# Nanobody designs against the ribosomal silencing factor RsfS

Target, RsfS from Alphaproteobacteria: MHRLVMTSLDDDQAVEAVSIPLAGKSSIADYMVIASGRSTRQVASMATKLAEKIKAECGCIVRIEGLPAADWVLLDAGDIIIHLFRPEVRSFYNLERMWQFGEAPAASAATPQA

Starting nanobody, numbered sequentially along the chain: QVQLQESGGGLVQAGGSLRLSCAVSGITFPILAAYWYRQAPGKQRELVAIIFLPDFRLYADSAKGRFTISRDNTKNTVYLQMDNLKPEDTAVYYCNAYDKDGDYWGQGTQVTVSS

The predicted pose of the binder on its target:
């Protein structure tokens, strides 16, 4: 499934598609995939095509949120969570930051007490 | 400035329930992404639950079926309902949000589950 997702986004000319493996980081999914489209129409098209391909090849029903607005579309493929954004919305939410190890909560770090 | 404040932690017996709240202030836009993390002593901080968009929810395996994330946009508050608590759930719980201006964390609320 992961290869299908990345190939579909590449075929549809997704901008800055990244795949974040979550093994060793979280059990919410196996991968979080984040990509951009240049327009809400491209974002919606990429989402619809990807959902159809996953259903056709894997027999999996994909849940989609964020249509028809398509400034942020989320696809839940079970083990893979896919986020498709307009670029300004992607920068606003910056989901990639949540998976950076070593980034402690610097502004509010609590001191342990005995 | 955006500030997050957790509340609702405390000491509870195993099998009990707690509801954590995360009040968000200083925000001028709806919260579309919010997170709960926890950190036990000597362990790495781990993601517990996510809420995306109006109602898309994801849970770590350790939380599935016992914890429910939700939010009330009229109060700019995110919740974590924790049921059937176990001693392994003992940790400091943090809420988190981020946007173009920063990565925002609360100071945490202690949850202690005794057997």
């Amino acid at each position: 499934m992961h290869r299908l997702v990345m190939t579909s986004l590449d075929d549809d000319q997704a901008v800055e598609a990244v795949s974040i493996p979550l093994a060793g980081k979280s059990s919410i999914a196996d991968y979080m995939v984040i990509a951009s489209g240049r327009s809400t129409r491209q974002v919606a098209s990429m989402a619809t095509k990807l959902a159809e391909k996953i259903k056709a090849e894997c027999g999996c029903i994909v849940r989609i949120e964020g249509l028809p607005a398509a400034d942020w579309v989320l696809l839940d493929a079970g083990d893979i969570i896919i986020h498709l954004f307009r670029p300004e919305v992607r920068s606003f939410y910056n989901l990639e930051r949540m998976w950076q190890f070593g980034e402690a909560p610097a502004a509010s770090a609590a001191t342990p007490q005995a | 400035q955006v500030q997050l404040q957790e509340s609702g932690g405390g000491l509870v017996q195993a099998g009990g329930s707690l509801r954590l709240s995360c009040a968000v202030s200083g925000i001028t836009f709806p919260i579309l992404a919010a997170y709960w993390y926890r950190q036990a002593p000597g362990k790495q901080r781990e993601l517990v639950a996510i809420i995306f968009l109006p109602d898309f929810r994801l849970y770590a395996d350790s939380a599935k079926g016992r914890f429910t994330i939700s939010r009330d946009n009229t109060k700019n508050t995110v919740y974590l309902q924790m049921d059937n608590l176990k001693p392994e759930d003992t940790a400091v719980y943090y809420c988190n949000a981020y946007d173009k201006d920063g990565d925002y964390w609360g100071q945490g609320t202690q949850v202690t589950v005794s057997s």

All structures and effects on binding described here come from computational predictions of the complex, and none was measured.

Design 1. The edit F52V, in the binder's CDR2, was computed to be unfavorable relative to the starting nanobody. Phe52 had rested against the target's Trp72, Leu74, His83 and Leu95, and with valine the complex could not be modelled reliably. A short, branched side chain probably could not cover a patch that had accommodated a whole aromatic ring.

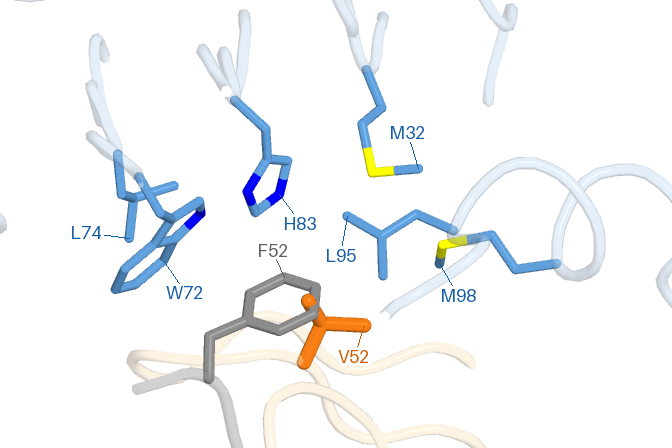
The binder's F52V edit near target Trp72, Leu74, His83 and Leu95, with the old side chain in gray, the new one in orange and target residues in blue. These views use one predicted model apiece and draw its polar contacts as dashes; the text follows the consensus of the predictions, so the two can differ.

Design 2. Next along CDR2, L53I was also computed to be unfavorable. Leu53 had contacted the target's Glu65 and Trp72, whereas the isoleucine variant had no dependable placement. The two residues are equal in size and similarly hydrophobic, so the cost may have come from moving the branch point closer to the backbone.

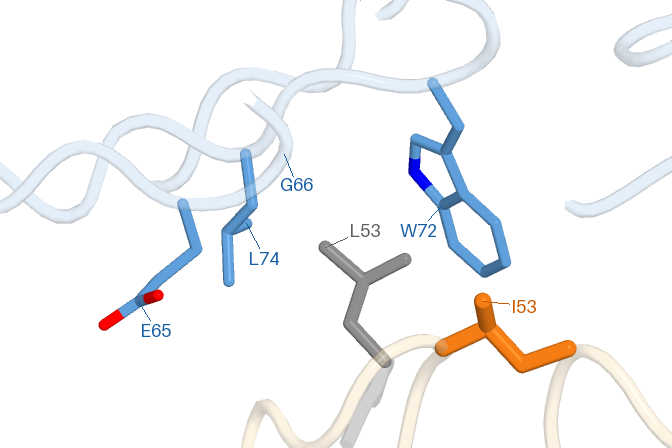
The L53I edit near target Glu65, Gly66, Trp72 and Leu74.

Design 3. In CDR1, F29K was computed to be unfavorable, and the starting nanobody remained the running best. Phe29 had lain against the target's Phe92. A flexible, charged lysine is a plausible misfit for such a ring-to-ring contact, although the variant's pose was too uncertain to show what it did.

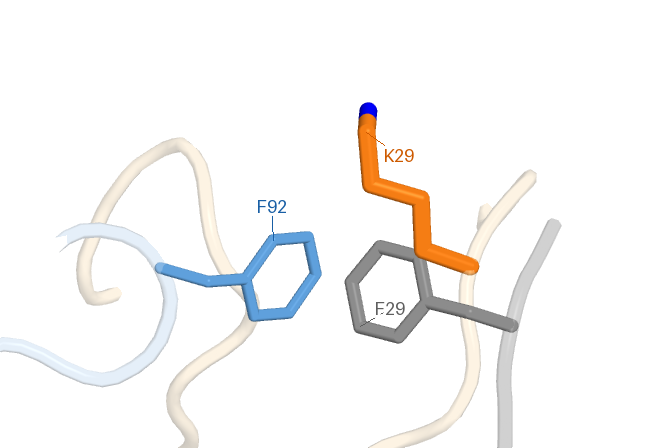
The F29K edit beside target Phe92, with the variant laid onto the earlier design's pose.

Design 4. D55G, in CDR2, was computed to be favorable and became the running best. Asp55 had made no consistent contact, and Gly55 only grazed the target's Glu65, but the binder shifted as a whole. Its Leu53 moved from the target's Glu65 and Trp72 to Tyr93, its Pro54 met Trp72, and its Leu32 took over from Phe29 against Phe92. Glycine may have let the loop turn more easily, or it may have helped by removing a negative charge near Glu65.

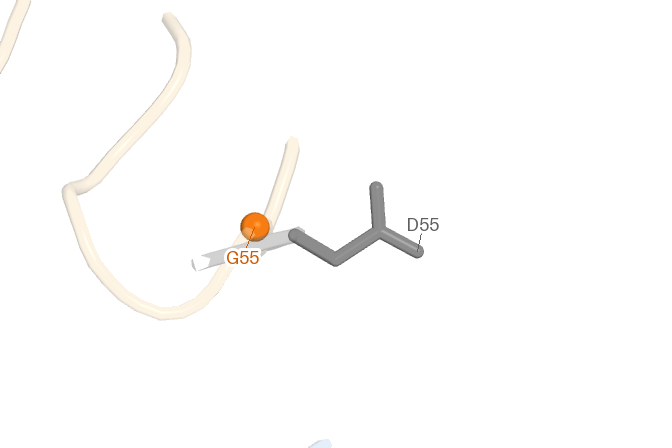
The D55G edit, with the earlier binder laid onto the variant's pose and no target residue close enough to be drawn.

Design 5. Added to D55G, the CDR3 edit D103F was computed to be favorable and was carried forward. Asp103 had not engaged the target in any lasting way, while the new ring lay against the target's Met98 and Phe101. This added hydrophobic contact apparently outweighed the loss of a hydrogen bond from the backbone of binder Asp99 to target Arg97.

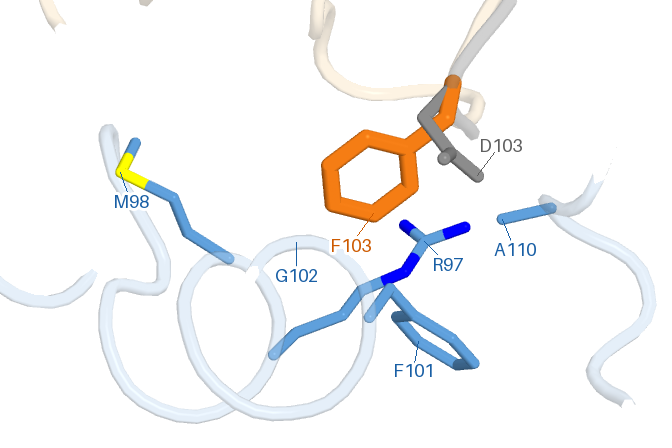
The D103F edit near target Arg97, Met98 and Phe101.

Design 6. Against the running best, now D55G+D103F, the CDR2 edit L58F was computed to be strongly unfavorable. Leu58 had nestled among the target's Ile28, Leu74, Asp76, Ile81 and Trp99. Phenylalanine kept the hydrophobic character but gave no trustworthy model of the complex, which suggested that the site could not take a larger, flat side chain.

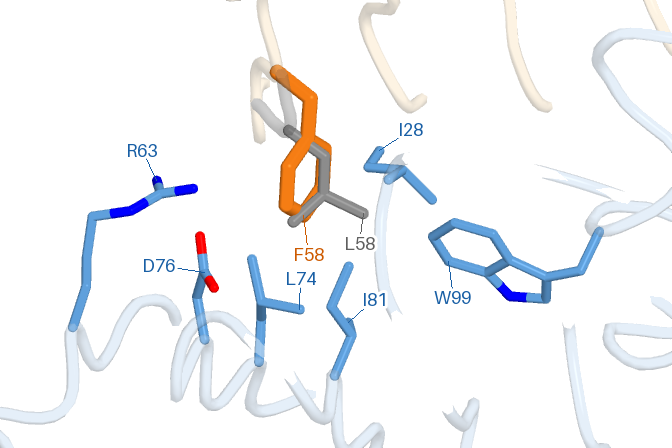
The L58F edit among target Ile28, Leu74, Asp76, Ile81 and Trp99.

Design 7. At the same position, L58N was computed to be strongly unfavorable too. The binder's placement again became uncertain. Asparagine is close to leucine in shape, but its polar amide would be costly to bury beside the target's Ile28, Leu74 and Ile81. The site seemed to need both a modest size and a nonpolar surface.

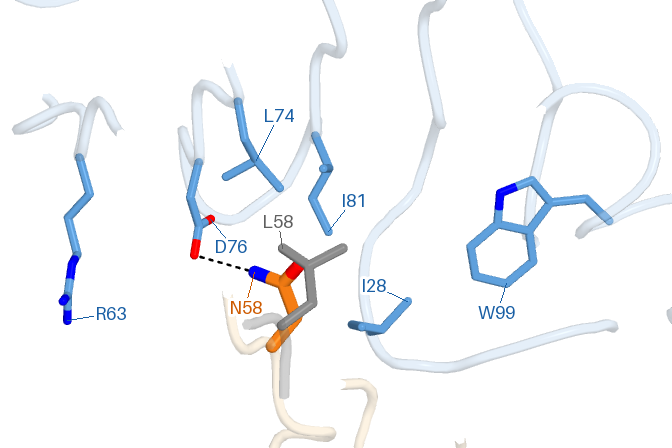
The L58N edit among target Ile28, Leu74, Asp76, Ile81 and Trp99.

Design 8. F56R, in CDR2, was computed to be unfavorable. Phe56 had covered the target's Glu65, Gly66, Trp72 and Leu74. Arginine kept these partners apart from Gly66 and added a hydrogen bond to the backbone of Trp72, but it formed no salt bridge with Glu65. The new bond apparently did not make up for losing a flat, hydrophobic ring.

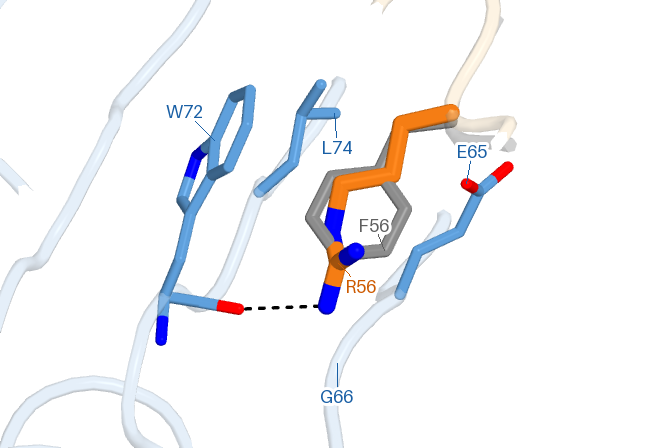
The F56R edit near target Glu65, Gly66, Trp72 and Leu74.

Design 9. Tried again on D55G+D103F, L53I was once more computed to be unfavorable. Leu53 now leaned on the target's Tyr93, whereas isoleucine only brushed Tyr93 and Trp72. The backbone of binder Arg57 also lost its hydrogen bond to target Glu65. With the same outcome in both backgrounds, leucine's shape appeared to suit this part of the loop better.

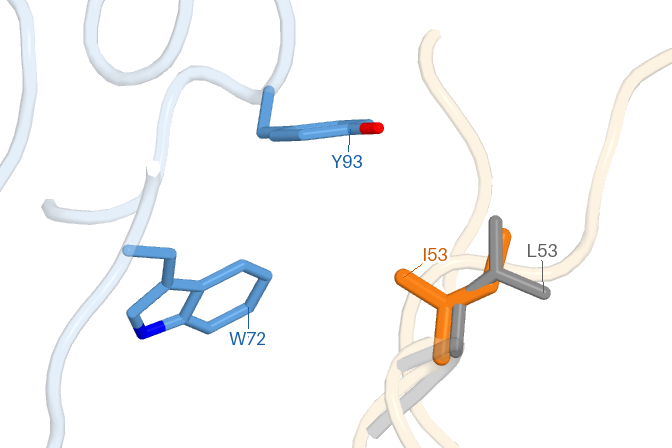
The L53I edit near target Trp72 and Tyr93.

Design 10. The edit F52Y was computed to be neutral and was not kept. Like phenylalanine, tyrosine contacted the target's Trp72, Leu74, His83 and Met98, though it exchanged Trp99 for Leu95. Retaining the ring probably preserved what mattered, and the hydroxyl found no hydrogen-bond partner on the target.

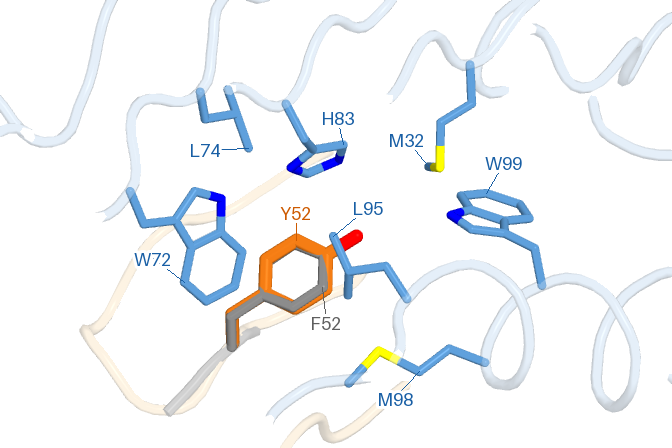
The F52Y edit among target Trp72, Leu74, His83, Leu95, Met98 and Trp99.

Design 11. Proline at binder position 56, F56P, was computed to be strongly unfavorable. It still touched the target's Glu65 and Leu74 but no longer reached Gly66 or Trp72. Proline is much shorter than phenylalanine and also constrains the backbone, and either property could explain why it cost more than arginine had.

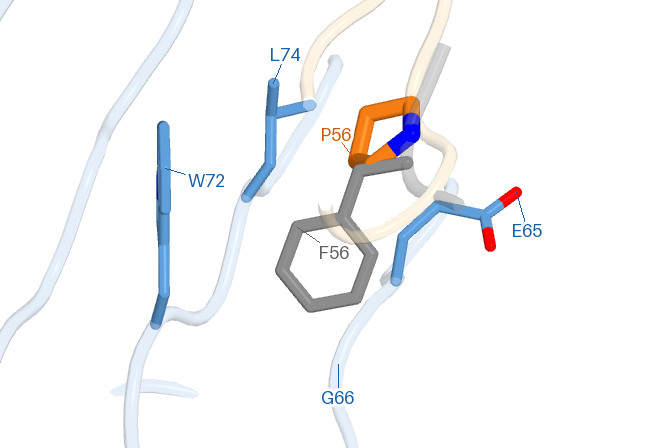
The F56P edit near target Glu65, Gly66, Trp72 and Leu74.

Design 12. F52I was computed to be unfavorable. Isoleucine held on to the target's Trp72, Leu74 and Trp99 but lost His83 and Met98, and the binder moved. Contacts appeared between binder Tyr35 and target Phe101 and between binder Phe56 and target Asp76, along with a hydrogen bond from the binder's Asp61 backbone to target Ser27. However, the contacts that binder Leu32, Leu53 and Pro54 had gained in design 4 disappeared. Together with valine and tyrosine, this pointed to a need for an aromatic ring at position 52.

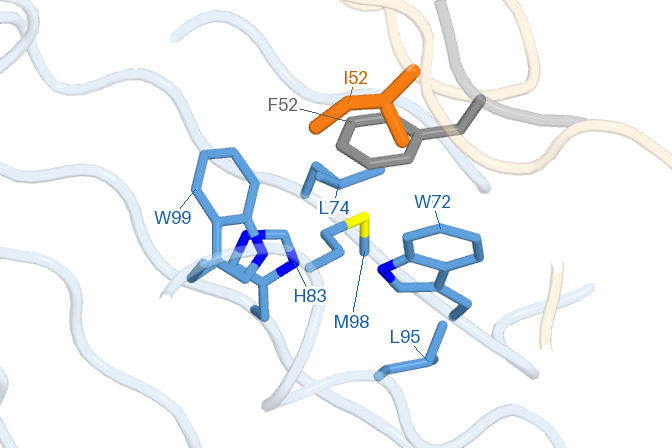
The F52I edit among target Trp72, Leu74, His83, Met98 and Trp99.

Design 13. In CDR1, Y35W was computed to be neutral, leaving the running best unchanged. Tyr35 had only skimmed the target's Met98, and tryptophan made fuller contact with it. Elsewhere the backbone of binder Asp99 regained its hydrogen bond to target Arg97, while binder Tyr98 lost one to the backbone of target Asn94. These gains and losses may have cancelled.

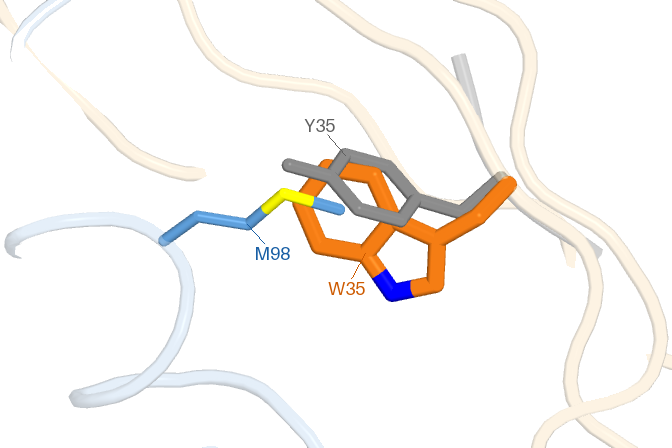
The Y35W edit beside target Met98.

Design 14. The CDR3 edit G102W was likewise computed to be neutral and was not adopted. The binder's Gly102 had been in marginal contact with target Arg97, and tryptophan found no regular partner. The backbone of binder Lys100 also lost a hydrogen bond to Arg97. A large hydrophobic side chain seemed to offer nothing without a surface to rest on.

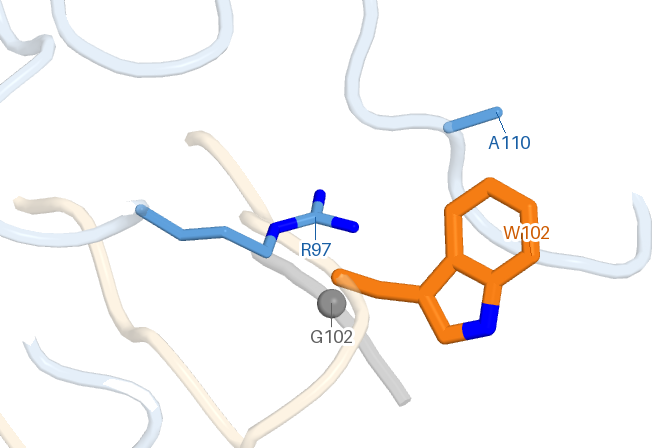
The G102W edit near target Arg97 and Ala110.

Design 15. L58Y was computed to be strongly unfavorable. As with the other replacements of Leu58, the predictions did not settle on a binding arrangement. Tyrosine would bring both extra bulk and a polar group into the site beside the target's Ile28, Leu74 and Ile81, combining the likely drawbacks of phenylalanine and asparagine.

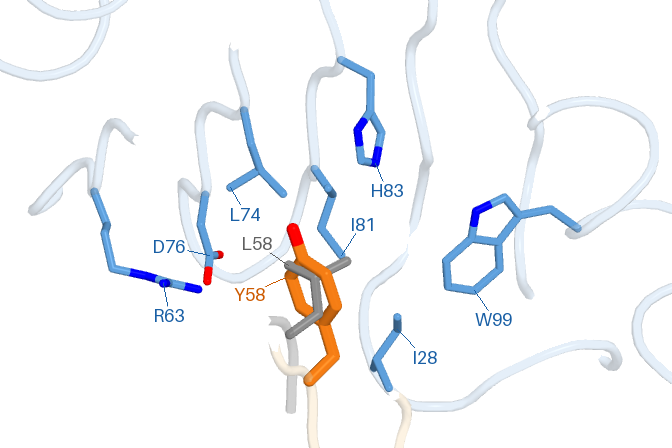
The L58Y edit among target Ile28, Leu74, Asp76, Ile81 and Trp99.

Design 16. Within CDR3, Y98W was computed to be unfavorable. The binder's Tyr98 had hydrogen-bonded to the backbone of target Tyr93 and Asn94 while lying against Arg97 and Met98. Tryptophan contacted Asn94, Leu95 and Met98 but made neither bond. Although the backbone of binder Asp99 recovered its bond to Arg97, that apparently could not replace the anchoring provided by the tyrosine hydroxyl.

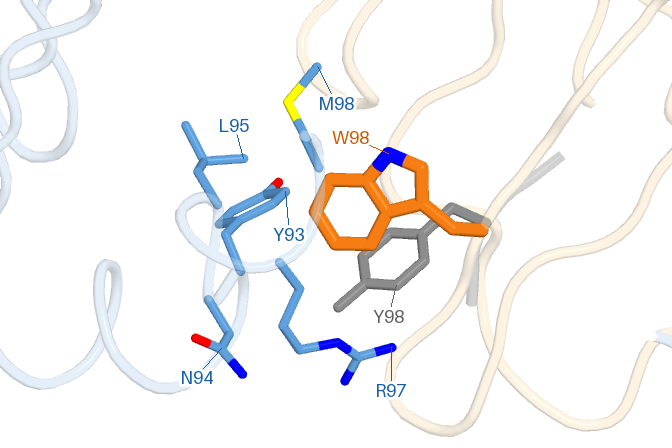
The Y98W edit near target Tyr93, Asn94, Leu95, Arg97 and Met98.

Design 17. Y35L was computed to be strongly favorable, making Y35L+D55G+D103F the running best. Leucine sat firmly against the target's Met98, which tyrosine had scarcely touched. Tryptophan had also made that contact without a benefit, so the contact alone did not explain the gain. A compact aliphatic side chain may have fitted the methionine without crowding its neighbors.

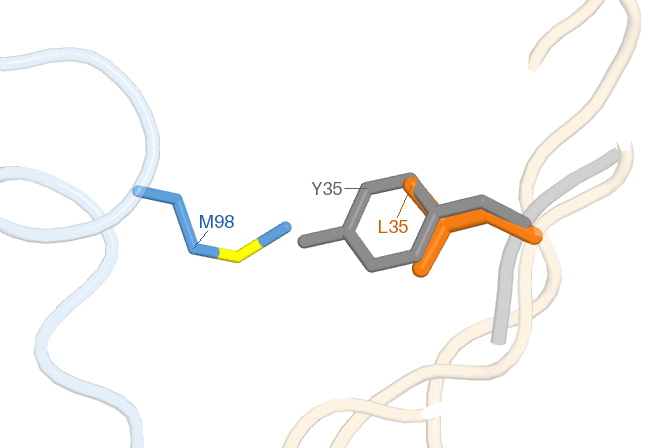
The Y35L edit beside target Met98.

Design 18. Repeated on this running best, L58F was again computed to be strongly unfavorable. This time the contacts could be followed: the ring kept the target's Leu74 and Ile81, lost Ile28 and Asp76, and reached His83. Binder Phe52 lost its own contacts with Leu74 and His83, and the backbone of binder Leu47 lost a hydrogen bond to target Ser27. The larger ring appeared to intrude on the surface that Phe52 had occupied.

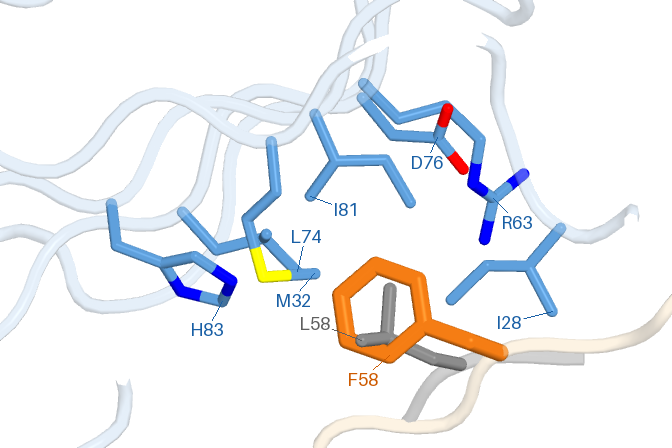
The L58F edit among target Ile28, Leu74, Asp76, Ile81 and His83.

Design 19. F56L was computed to be unfavorable. Leucine retained the target's Glu65, Trp72 and Leu74 but, like arginine and proline, missed Gly66. Binder Lys64 gained a salt bridge with target Asp76, while binder Leu47 lost its backbone bond to Ser27 and binder Leu58 lost contact with Ile28. Hydrophobicity alone seemed insufficient here without the breadth of the ring.

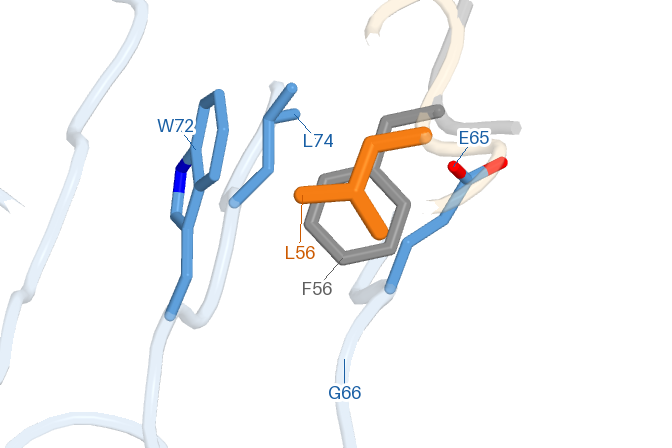
The F56L edit near target Glu65, Gly66, Trp72 and Leu74.

The best design overall was design 17, Y35L+D55G+D103F. Its interface was predicted with confidence, and it was computed to be far more favorable than the starting nanobody.

Final sequence: QVQLQESGGGLVQAGGSLRLSCAVSGITFPILAALWYRQAPGKQRELVAIIFLPGFRLYADSAKGRFTISRDNTKNTVYLQMDNLKPEDTAVYYCNAYDKDGFYWGQGTQVTVSS

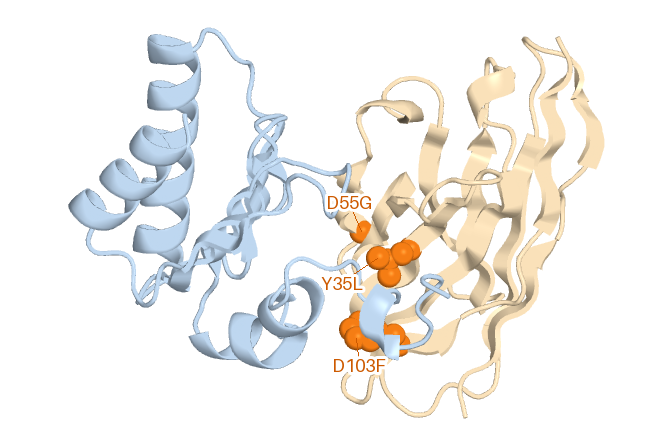
The whole final complex, with the target in pale blue, the binder in pale orange and the side chains that differ from the start as orange spheres.

The predictions favored a binder that covered two largely hydrophobic areas of RsfS. On the target's strands, around Trp72, Leu74, Ile81 and His83, CDR2 did best with an aromatic ring at position 52, phenylalanine at 56 and leucine at 58. Leucine at 53, against the target's helical Tyr93, and glycine at 55 completed the loop. Around the target's helical Met98, the predictions favored leucine at binder position 35, phenylalanine at 103 and tyrosine at 98, whose hydroxyl could bond to the target backbone. Binder Leu47 and Ile50 against target Trp99, and binder Leu32 against target Phe92 and Tyr93, also contributed contacts but were never varied.

The predictions argued most strongly against aromatic or polar replacements for binder Leu58 and against proline at 56. They also disfavored valine or isoleucine at 52, isoleucine at 53, arginine or leucine at 56, tryptophan at 98 and, in the starting pose, lysine at 29. Extra bulk was not rewarded for its own sake, since tryptophan at 35 or 102 brought no predicted gain.